The target was a bacterial phytanoyl-CoA dioxygenase family protein.

Target sequence: MPAILSDDAVRRYHADGYVLAPGFFDAEEIDLLRRAAKEDNELDNRSFGRADGEGGVVRLSLWNHPGDGIYGMFARCERMVRSCEKLLGGEVYHYHSKMILKDAKVGGAWAWHQDYGYWYQNGVLEPLLTSVFVAVDRCTVENGCLQVVANSHHCGRINHVLTGDQAGSDRERVDELLKRPERFPLVHVTMEPGDTLFFHPNLLHRSDQNKSDHPRWAMICCYNAARNDPYKDAHHPAYTKLDV

Starting minibinder sequence: SREARRRARELKERARELAKEFLEEVLGVRAEDVEVLEAVKFVDESYYLYLRVGDEKYAANVDLRRERLALFKKEGGLRFVATYDRRRGRLERA

The predicted pose of the binder on its target:
């Protein structure tokens, strides 16, 4: 079952703005990641919090290069990289990775946003990137699973407020999209550990606070097309050949 | 299948052997003094090994296709120690 995305999955990704690959990593593979991450002092020491504006704190650990540990093994694995190459139509490189540490009872929310709403500022000329969300813990509505607005990537990049209490996608535009569920359905992406979601950089997404007794950790690996190399220096790296 | 299970056992044994060679090079220990506590298969002919040398515990990422290894020491959490690219003869220490 661990396989590169099928052609049908690629078509669905482009049509819907995302595709869920159930069991993309099997139980043994994801249990390895979970054990390593939960015991990793460096991951915890590098983590930082971001207030969500609702009394919660989003905790995450971010890195720009895959590294040589377990996280790099995931980010460089043929299954993941070849799938991203099919989605983007050519060579990709690692843009960045992060662990979202949405702990039980206290994990913060994420406001509505598009990843390209921010990455646009980094000198990346096209939305030729993709985000790969690997469920470390089970994701449910109760523990703050990802919510996506299907087809919203077809709208292109929406204006974003980059900083402050109102950071995120233009609220009026998002509200108008949500009023049209027949064209832009809201989907709660529930996932078992090892399920993997691939989503377009213009896909609108968010998640609620985790007020449940169950953690919702996830590893997100983001890739850029090599031909989409940024024209200027920014927070995330320029092209570096990915040794698959 | 029977052939697939035989190959899986062969690859796991190669990962164990390569890891022991790596620890000899990096730590100056003898291969027979390296205990493999667990070897977990990952994708792309890669293995994650939990190791012990005396009272010290380690983890190693082993990429069999590239004969490339990364070693970590367990000290409450994992600390990077070294990488080894066997085909290129490159050893890089922390």
């Amino acid at each position: 079952m661990p396989a590169i995305l099928s052609d049908d999955a690629v078509r669905r990704y482009h049509a819907d703005g995302y595709v869920l690959a159930p069991g993309f990593f099997d139980a043994e593979e994801i249990d390895l990641l979970r054990r390593a991450a939960k015991e990793d002092n460096e991951l915890d020491n590098r983590s930082f919090g971001r207030a969500d504006g609702e009394g919660g704190v989003v905790r995450l650990s971010l890195w720009n290069h895959p590294g040589d540990g377990i996280y790099g093994m995931f980010a460089r694995c043929e299954r993941m990289v070849r799938s991203c190459e099919k989605l983007l139509g050519g060579e990709v490189y690692h843009y960045h990775s992060k662990m979202i540490l949405k702990d039980a009872k206290v994990g913060g929310a994420w406001a509505w946003h598009q990843d390209y709403g921010y990455w646009y500022q980094n000198g990346v000329l096209e939305p030729l990137l993709t985000s790969v969300f690997v469920a470390v813990d089970r994701c449910t509505v109760e523990n703050g699973c990802l919510q996506v607005v299907a087809n919203s990537h077809h709208c292109g990049r929406i204006n974003h407020v980059l900083t402050g209490d109102q950071a995120g996608s233009d609220r009026e535009r998002v509200d108008e999209l949500l009023k049209r569920p027949e064209r832009f359905p809201l989907v709660h992406v529930t996932m078992e550990p090892g399920d993997t979601l691939f989503f377009h950089p213009n896909l609108l997404h968010r998640s609620d606070q985790n007020k449940s007794d169950h953690p919702r950790w996830a590893m997100i690996c983001c890739y850029n097309a090599a031909r989409n190399d940024p024209y200027k220096d920014a927070h995330h790296p320029a092209y570096t050949k990915l040794d698959v | 299948s029977r052939e697939a299970r035989r190959r899986a056992r062969e690859l796991k044994e190669r990962a164990r052997e390569l890891a022991k060679e790596f620890l000899e090079e990096v730590l100056g220990v003898r291969a027979e003094d390296v205990e493999v506590l667990e070897a977990v298969k990952f994708v792309d002919e890669s293995y994650y090994l939990y190791l012990r040398v005396g009272d010290e515990k380690y983890a190693a990422n082993v990429d069999l296709r590239r004969e490339r290894l990364a070693l970590f020491k367990k000290e409450g959490g994992l600390r990077f120690v070294a990488t080894y690219d066997r085909r290129r003869g490159r050893l890089e220490r922390a």

All structures and outcomes described here were computed predictions, and none was checked by experiment.

The first variant introduced Asp44Ala/Arg65Phe/Arg68Asn/Gly76Arg into the binder. Asp44 had rested against target Cys77 and hydrogen-bonded to the backbone of target Glu78, whose side chain formed a salt bridge with binder Arg65. Arg68 and Gly76 had made only marginal contacts. The combination was expected to hurt severely, and the starting design remained the current lead. The variant could not be placed reliably on the target, possibly because the polar links to Glu78 had been removed.

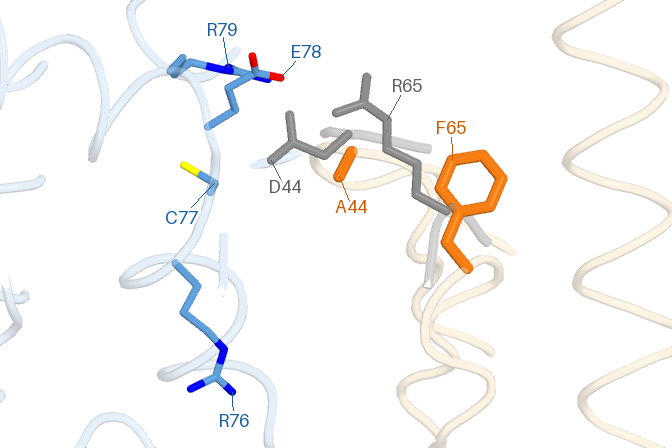
Binder Asp44Ala/Arg65Phe near target Arg76, Cys77, Glu78 and Arg79, with old side chains gray, new ones orange and target residues blue. Throughout, dashed lines are the polar contacts of just the one model drawn; the text follows the consensus of the predictions, so the two can differ.

Leu49Phe altered a residue in the binder's second strand that had no persistent target contact. It was expected to help and was carried forward. Phe49 did not engage the target either, but binder Ser46 now met target Met73, and binder Arg66 exchanged a hydrogen bond to the backbone of target Val244 for one to that of target Arg76. The benefit was presumably indirect.

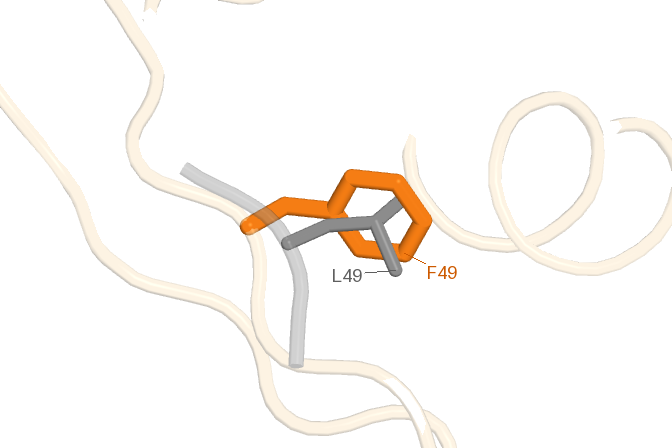
Binder Leu49Phe, with no target residue near enough to be drawn.

Tyr50Glu/Gly76Gln replaced a tyrosine that grazed target Leu32, Arg35 and Glu39, and a loop glycine with no lasting contact. This pair was expected to help, and it entered the current lead. Glu50 found no steady partner, while the Gln76 backbone hydrogen-bonded to target Asn41. Binder Val43 and Tyr48 also gained contact with target Phe74 and Ile70, respectively. The new bond or this nonpolar packing may have contributed.

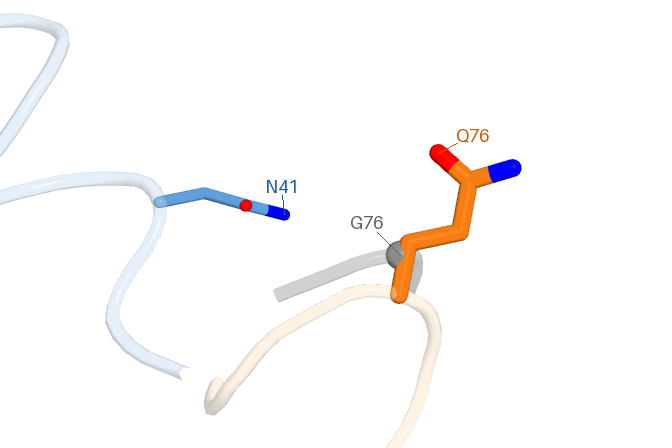
Binder Gly76Gln beside target Asn41.

Arg65Met/Arg66Val changed adjacent loop residues. Arg65 had paired with target Glu78, while Arg66 had lain against target Arg76, Asp243 and Val244, hydrogen-bonding to the backbones of Arg76 and Asp243. The substitutions were expected to hurt greatly and were dropped. No dependable binding mode emerged, plausibly because nonpolar side chains could supply neither the charge nor the hydrogen-bond donors of arginine.

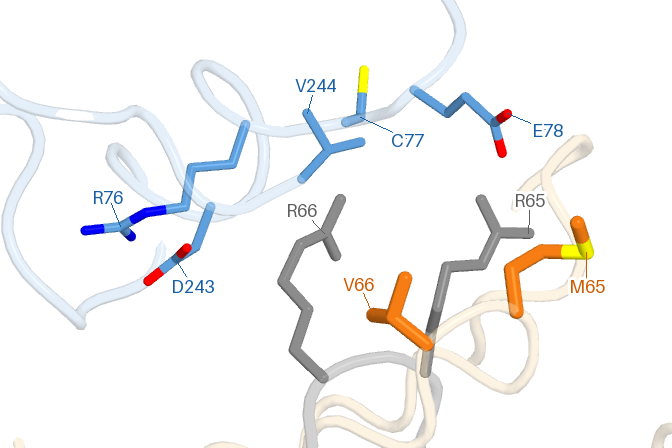
Binder Arg65Met/Arg66Val with target Arg76, Glu78, Asp243 and Val244.

In Ala4Arg/Val40Ala/Tyr48Arg/Glu50Phe, the outgoing Tyr48 had contacted target Leu32 and Ile70, and Val40 had brushed target Leu32 and Arg35. Ala4 and Glu50 had no regular partners. Expected to help, this variant became the current lead. Ala40 settled against target Leu32, Arg48 preserved the tyrosine's contacts, and Phe50 lay against target Arg35, while Arg4 stayed out of the interface. A smaller residue at 40 and a ring beside the target arginine may have improved the fit, although no substitution was tested alone.

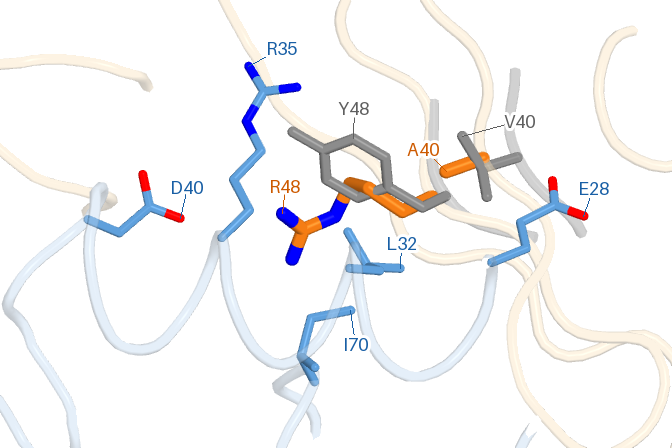
Binder Val40Ala/Tyr48Arg with target Glu28, Leu32, Arg35, Asp40 and Ile70.

Phe42Asn/Arg66Lys came next. Phe42, in the first strand, had sat among target Glu29, Leu32, Ile70, Met73 and Phe74, and Arg66 had bridged the backbones of target Arg76 and Asp243. The pair was expected to hurt substantially and was not kept. Asn42 reached only target Leu32, and Lys66 retained the bond to target Asp243 but lost target Arg76. A small amide probably covered the largely hydrophobic patch poorly, and lysine lacked the broad guanidinium group that can span separate carbonyls.

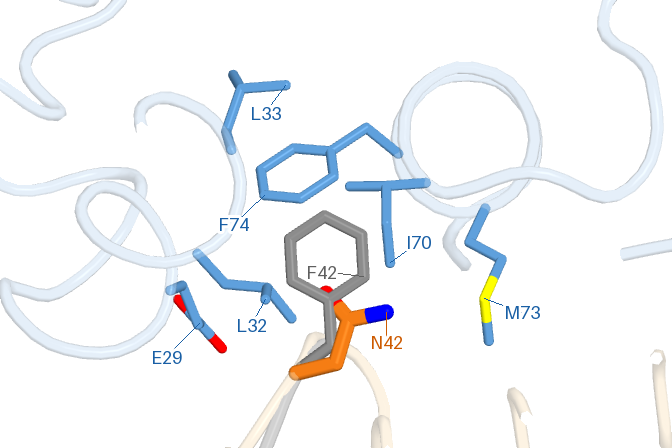
Binder Phe42Asn amid target Glu29, Leu32, Leu33, Ile70, Met73 and Phe74.

Of the residues replaced in Val34Ile/Glu45Arg/Tyr47Phe/Arg48Trp, only Arg48 had consistently touched the target, at Leu32 and Ile70. This set was expected to hurt badly, leaving the current lead in place. Trp48 kept those contacts and added target Met73, but binder Val43 lost target Phe74, binder Phe50 lost target Arg35, and binder Asn61 lost its bond to the backbone of target Asp68. The bulky indole may have displaced its neighbors, though the other substitutions could also have mattered.

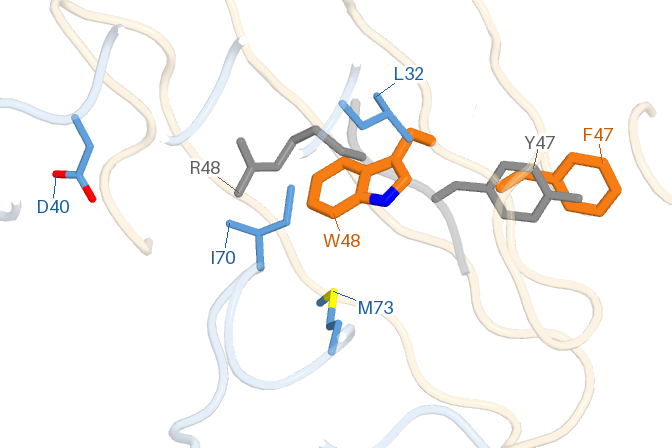
Binder Tyr47Phe/Arg48Trp with target Leu32, Asp40, Ile70 and Met73.

Glu38Asp/Arg48Gln/Arg66His/Lys74Asn altered several charged residues. Glu38 and Lys74 had formed salt bridges with target Arg35 and Asp40, respectively. Arg48 had contacted target Leu32 and Ile70, and Arg66 target Arg76, Asp243 and Val244. Together the substitutions were expected to hurt markedly, and none was retained. Asp38 maintained its salt bridge, but Asn74 disengaged, Gln48 lost target Leu32, and His66 lost target Arg76 and bonded to the backbone of target Val244 instead. Shorter reach and reduced positive charge probably suited this acidic surface poorly.

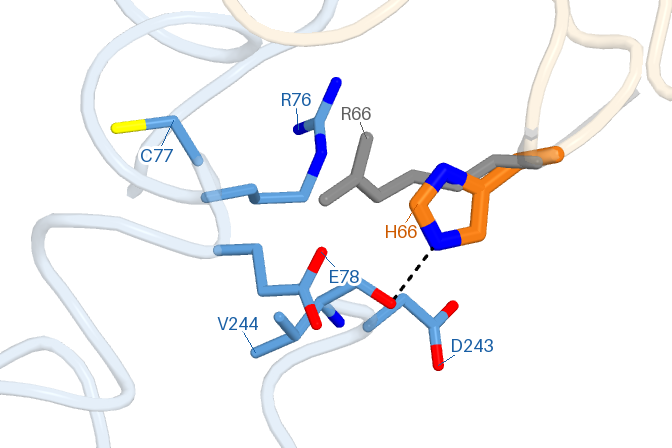
Binder Arg66His near target Arg76, Asp243 and Val244.

Asp44Met/Arg65Glu replaced the aspartate that bonded to the backbone of target Glu78 and the arginine that paired with its side chain. The variant was expected to hurt severely and was set aside. Its position on the target was uncertain. Methionine removed a negative charge near target Glu78 but could not reproduce the aspartate's hydrogen bond, and Glu65 likely turned an attraction into a repulsion.

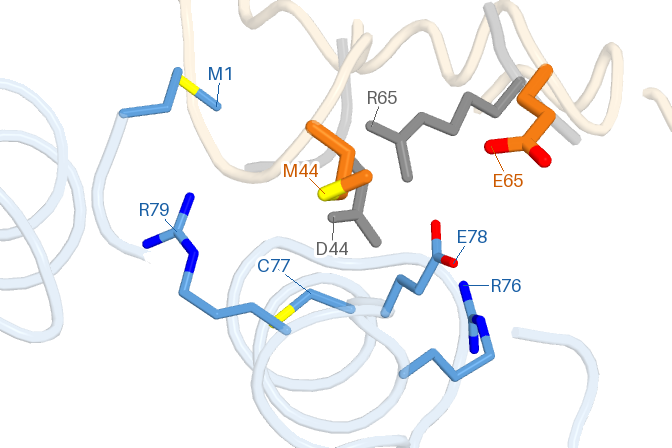
Binder Asp44Met/Arg65Glu with target Arg76, Cys77, Glu78 and Arg79.

Gln76Gly/Leu78Phe restored glycine where the glutamine no longer held a steady contact, and enlarged a fifth-strand leucine that had only skimmed target Asp40. These substitutions were expected to help, and both joined the current lead. Gly76 made no lasting contact, whereas Phe78 lay against target Glu39 and Asp40 and formed backbone-to-backbone hydrogen bonds with target Glu39 and Asn41. The ring may have seated this strand closely enough for the main chains to pair.

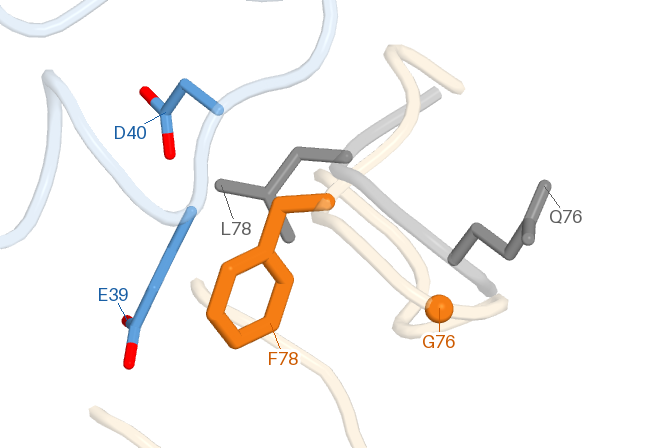
Binder Gln76Gly/Leu78Phe beside target Glu39 and Asp40.

Glu45Pro/Phe78Tyr changed that phenylalanine, which adjoined target Glu39, Asp40 and Asn41, along with a loop glutamate that had no stable partner. It was expected to hurt greatly and was discarded. Neither new residue held a contact with the target. The added hydroxyl may have been hard to accommodate, although proline could also have distorted the loop carrying binder Asp44.

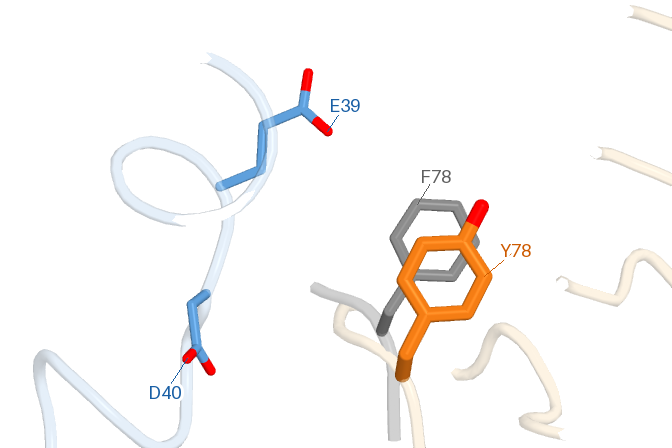
Binder Phe78Tyr beside target Glu39 and Asp40.

Ala40Trp enlarged a first-strand residue that rested on target Leu32. This single substitution was expected to hurt, so alanine stayed. Trp40 still touched target Leu32 and also reached target Asp31, so lost contacts did not explain the result. The site may simply have suited a small side chain better.

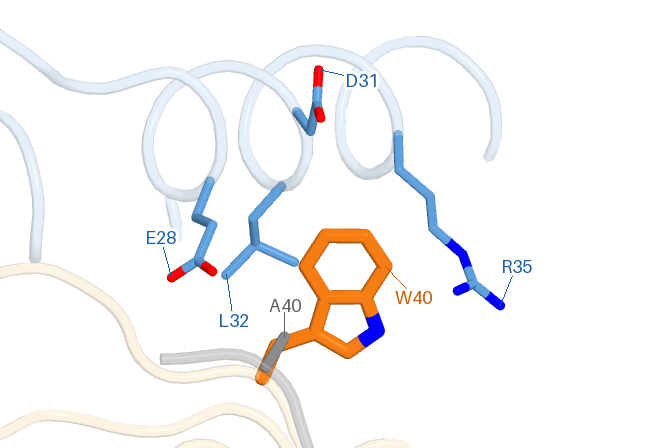
Binder Ala40Trp with target Glu28, Asp31, Leu32 and Arg35.

In Arg48Gln/Arg66Lys, the outgoing Arg48 had by now added a salt bridge with target Asp40 to its contacts with target Leu32 and Ile70. Arg66 still linked the backbones of target Arg76 and Asp243. The pair was expected to hurt heavily, and the current lead stood. No reliable complex was obtained. Glutamine could not form the salt bridge, and positive charge alone was perhaps insufficient at position 66.

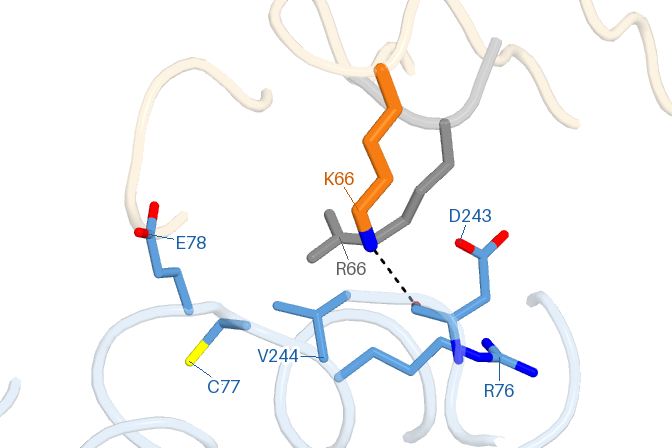
Binder Arg66Lys near target Arg76, Asp243 and Val244.

Arg48Glu/Arg66Tyr replaced the same arginines, the partners of target Asp40 and of target Arg76 and Asp243. It too was expected to hurt severely and was rejected. The modelling gave no trustworthy arrangement of the chains. Glu48 would probably have been repelled by target Asp40, and tyrosine was unlikely to reproduce the bridging hydrogen bonds of Arg66.

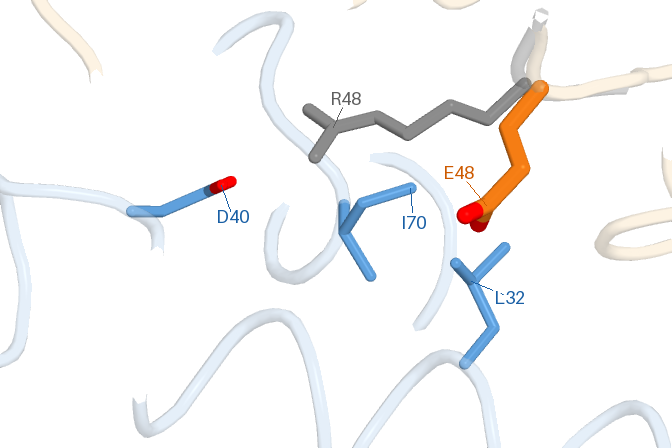
Binder Arg48Glu, superimposed on the earlier design's pose, with target Leu32, Asp40 and Ile70.

Arg65Gly/Phe72Tyr altered the salt-bridge partner of target Glu78 and a fourth-strand ring that lay on target Gly69. The variant was expected to hurt and was not adopted. Gly65 had no steady contact, Tyr72 only grazed target Gly69 and Ile70, and binder Asn61 lost its bond to the backbone of target Asp68. A new salt bridge between binder Arg68 and target Asp243 apparently did not offset these losses.

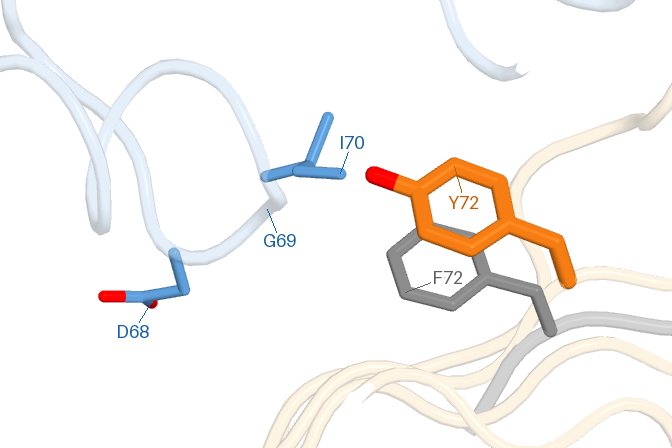
Binder Phe72Tyr with target Asp68, Gly69 and Ile70.

In Asp44Ser/Ser46Tyr, the original Asp44 had contacted target Cys77 and Glu78, and Ser46 had lightly touched target Met73. The substitutions were expected to hurt considerably and were not carried forward. Ser44 kept the bond to the backbone of target Glu78, and Tyr46 met target Met73 and Cys77 while hydrogen-bonding to target Arg76. However, binder Arg66 lost its hold on target Arg76, suggesting that the tyrosine gained its contacts at the expense of existing ones.

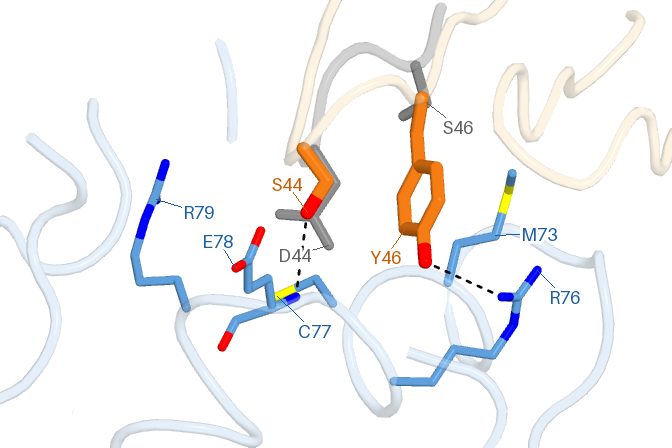
Binder Asp44Ser/Ser46Tyr with target Met73, Arg76, Cys77, Glu78 and Arg79.

The best design overall was the one produced by Gln76Gly/Leu78Phe. It differed from the start by Ala4Arg/Val40Ala/Tyr48Arg/Leu49Phe/Tyr50Phe/Leu78Phe, which together were expected to help greatly, and its interface was predicted with confidence.

Final minibinder sequence: SRERRRRARELKERARELAKEFLEEVLGVRAEDVEVLEAAKFVDESYRFFLRVGDEKYAANVDLRRERLALFKKEGGFRFVATYDRRRGRLERA

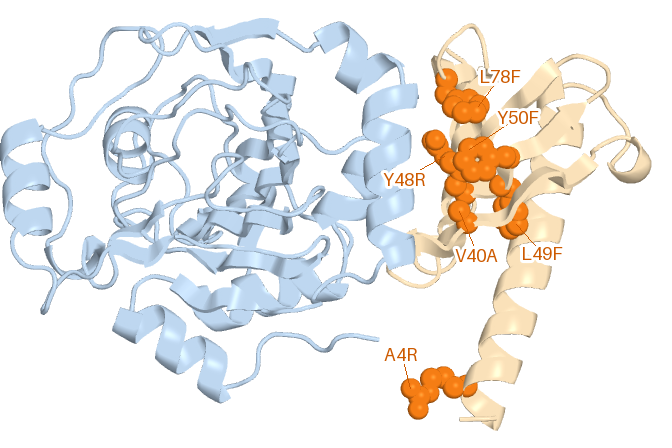
The final complex, with the target pale blue, the binder pale orange and side chains that differ from the start shown as orange spheres.

Overall, the predictions favored a hydrophobic center surrounded by specific polar contacts. Binder Phe42 and Val43 supplied nonpolar cover for the patch around target Leu32, Ile70, Met73 and Phe74, with a small residue preferred at position 40. Arginine suited position 48, where it reached both that patch and target Asp40. Phenylalanines at binder positions 50, 72 and 78 lay against target Arg35, Gly69 and the Glu39–Asp40 segment, respectively. Among the polar contacts, binder Glu38 paired with target Arg35, binder Asp44 and Arg65 held target Glu78, and binder Arg66 joined the backbones of target Arg76 and Asp243.

Every variant that replaced binder Asp44, Arg48, Arg65 or Arg66 was expected to hurt, although each carried more than one substitution. With the same caveat, the predictions disfavored a small polar residue at binder position 42, added bulk at 46, tryptophan at 48, acidic residues at 48 or 65, and tyrosine at 72 or 78. Tryptophan at 40 was disfavored on its own, even though it reached more of the target.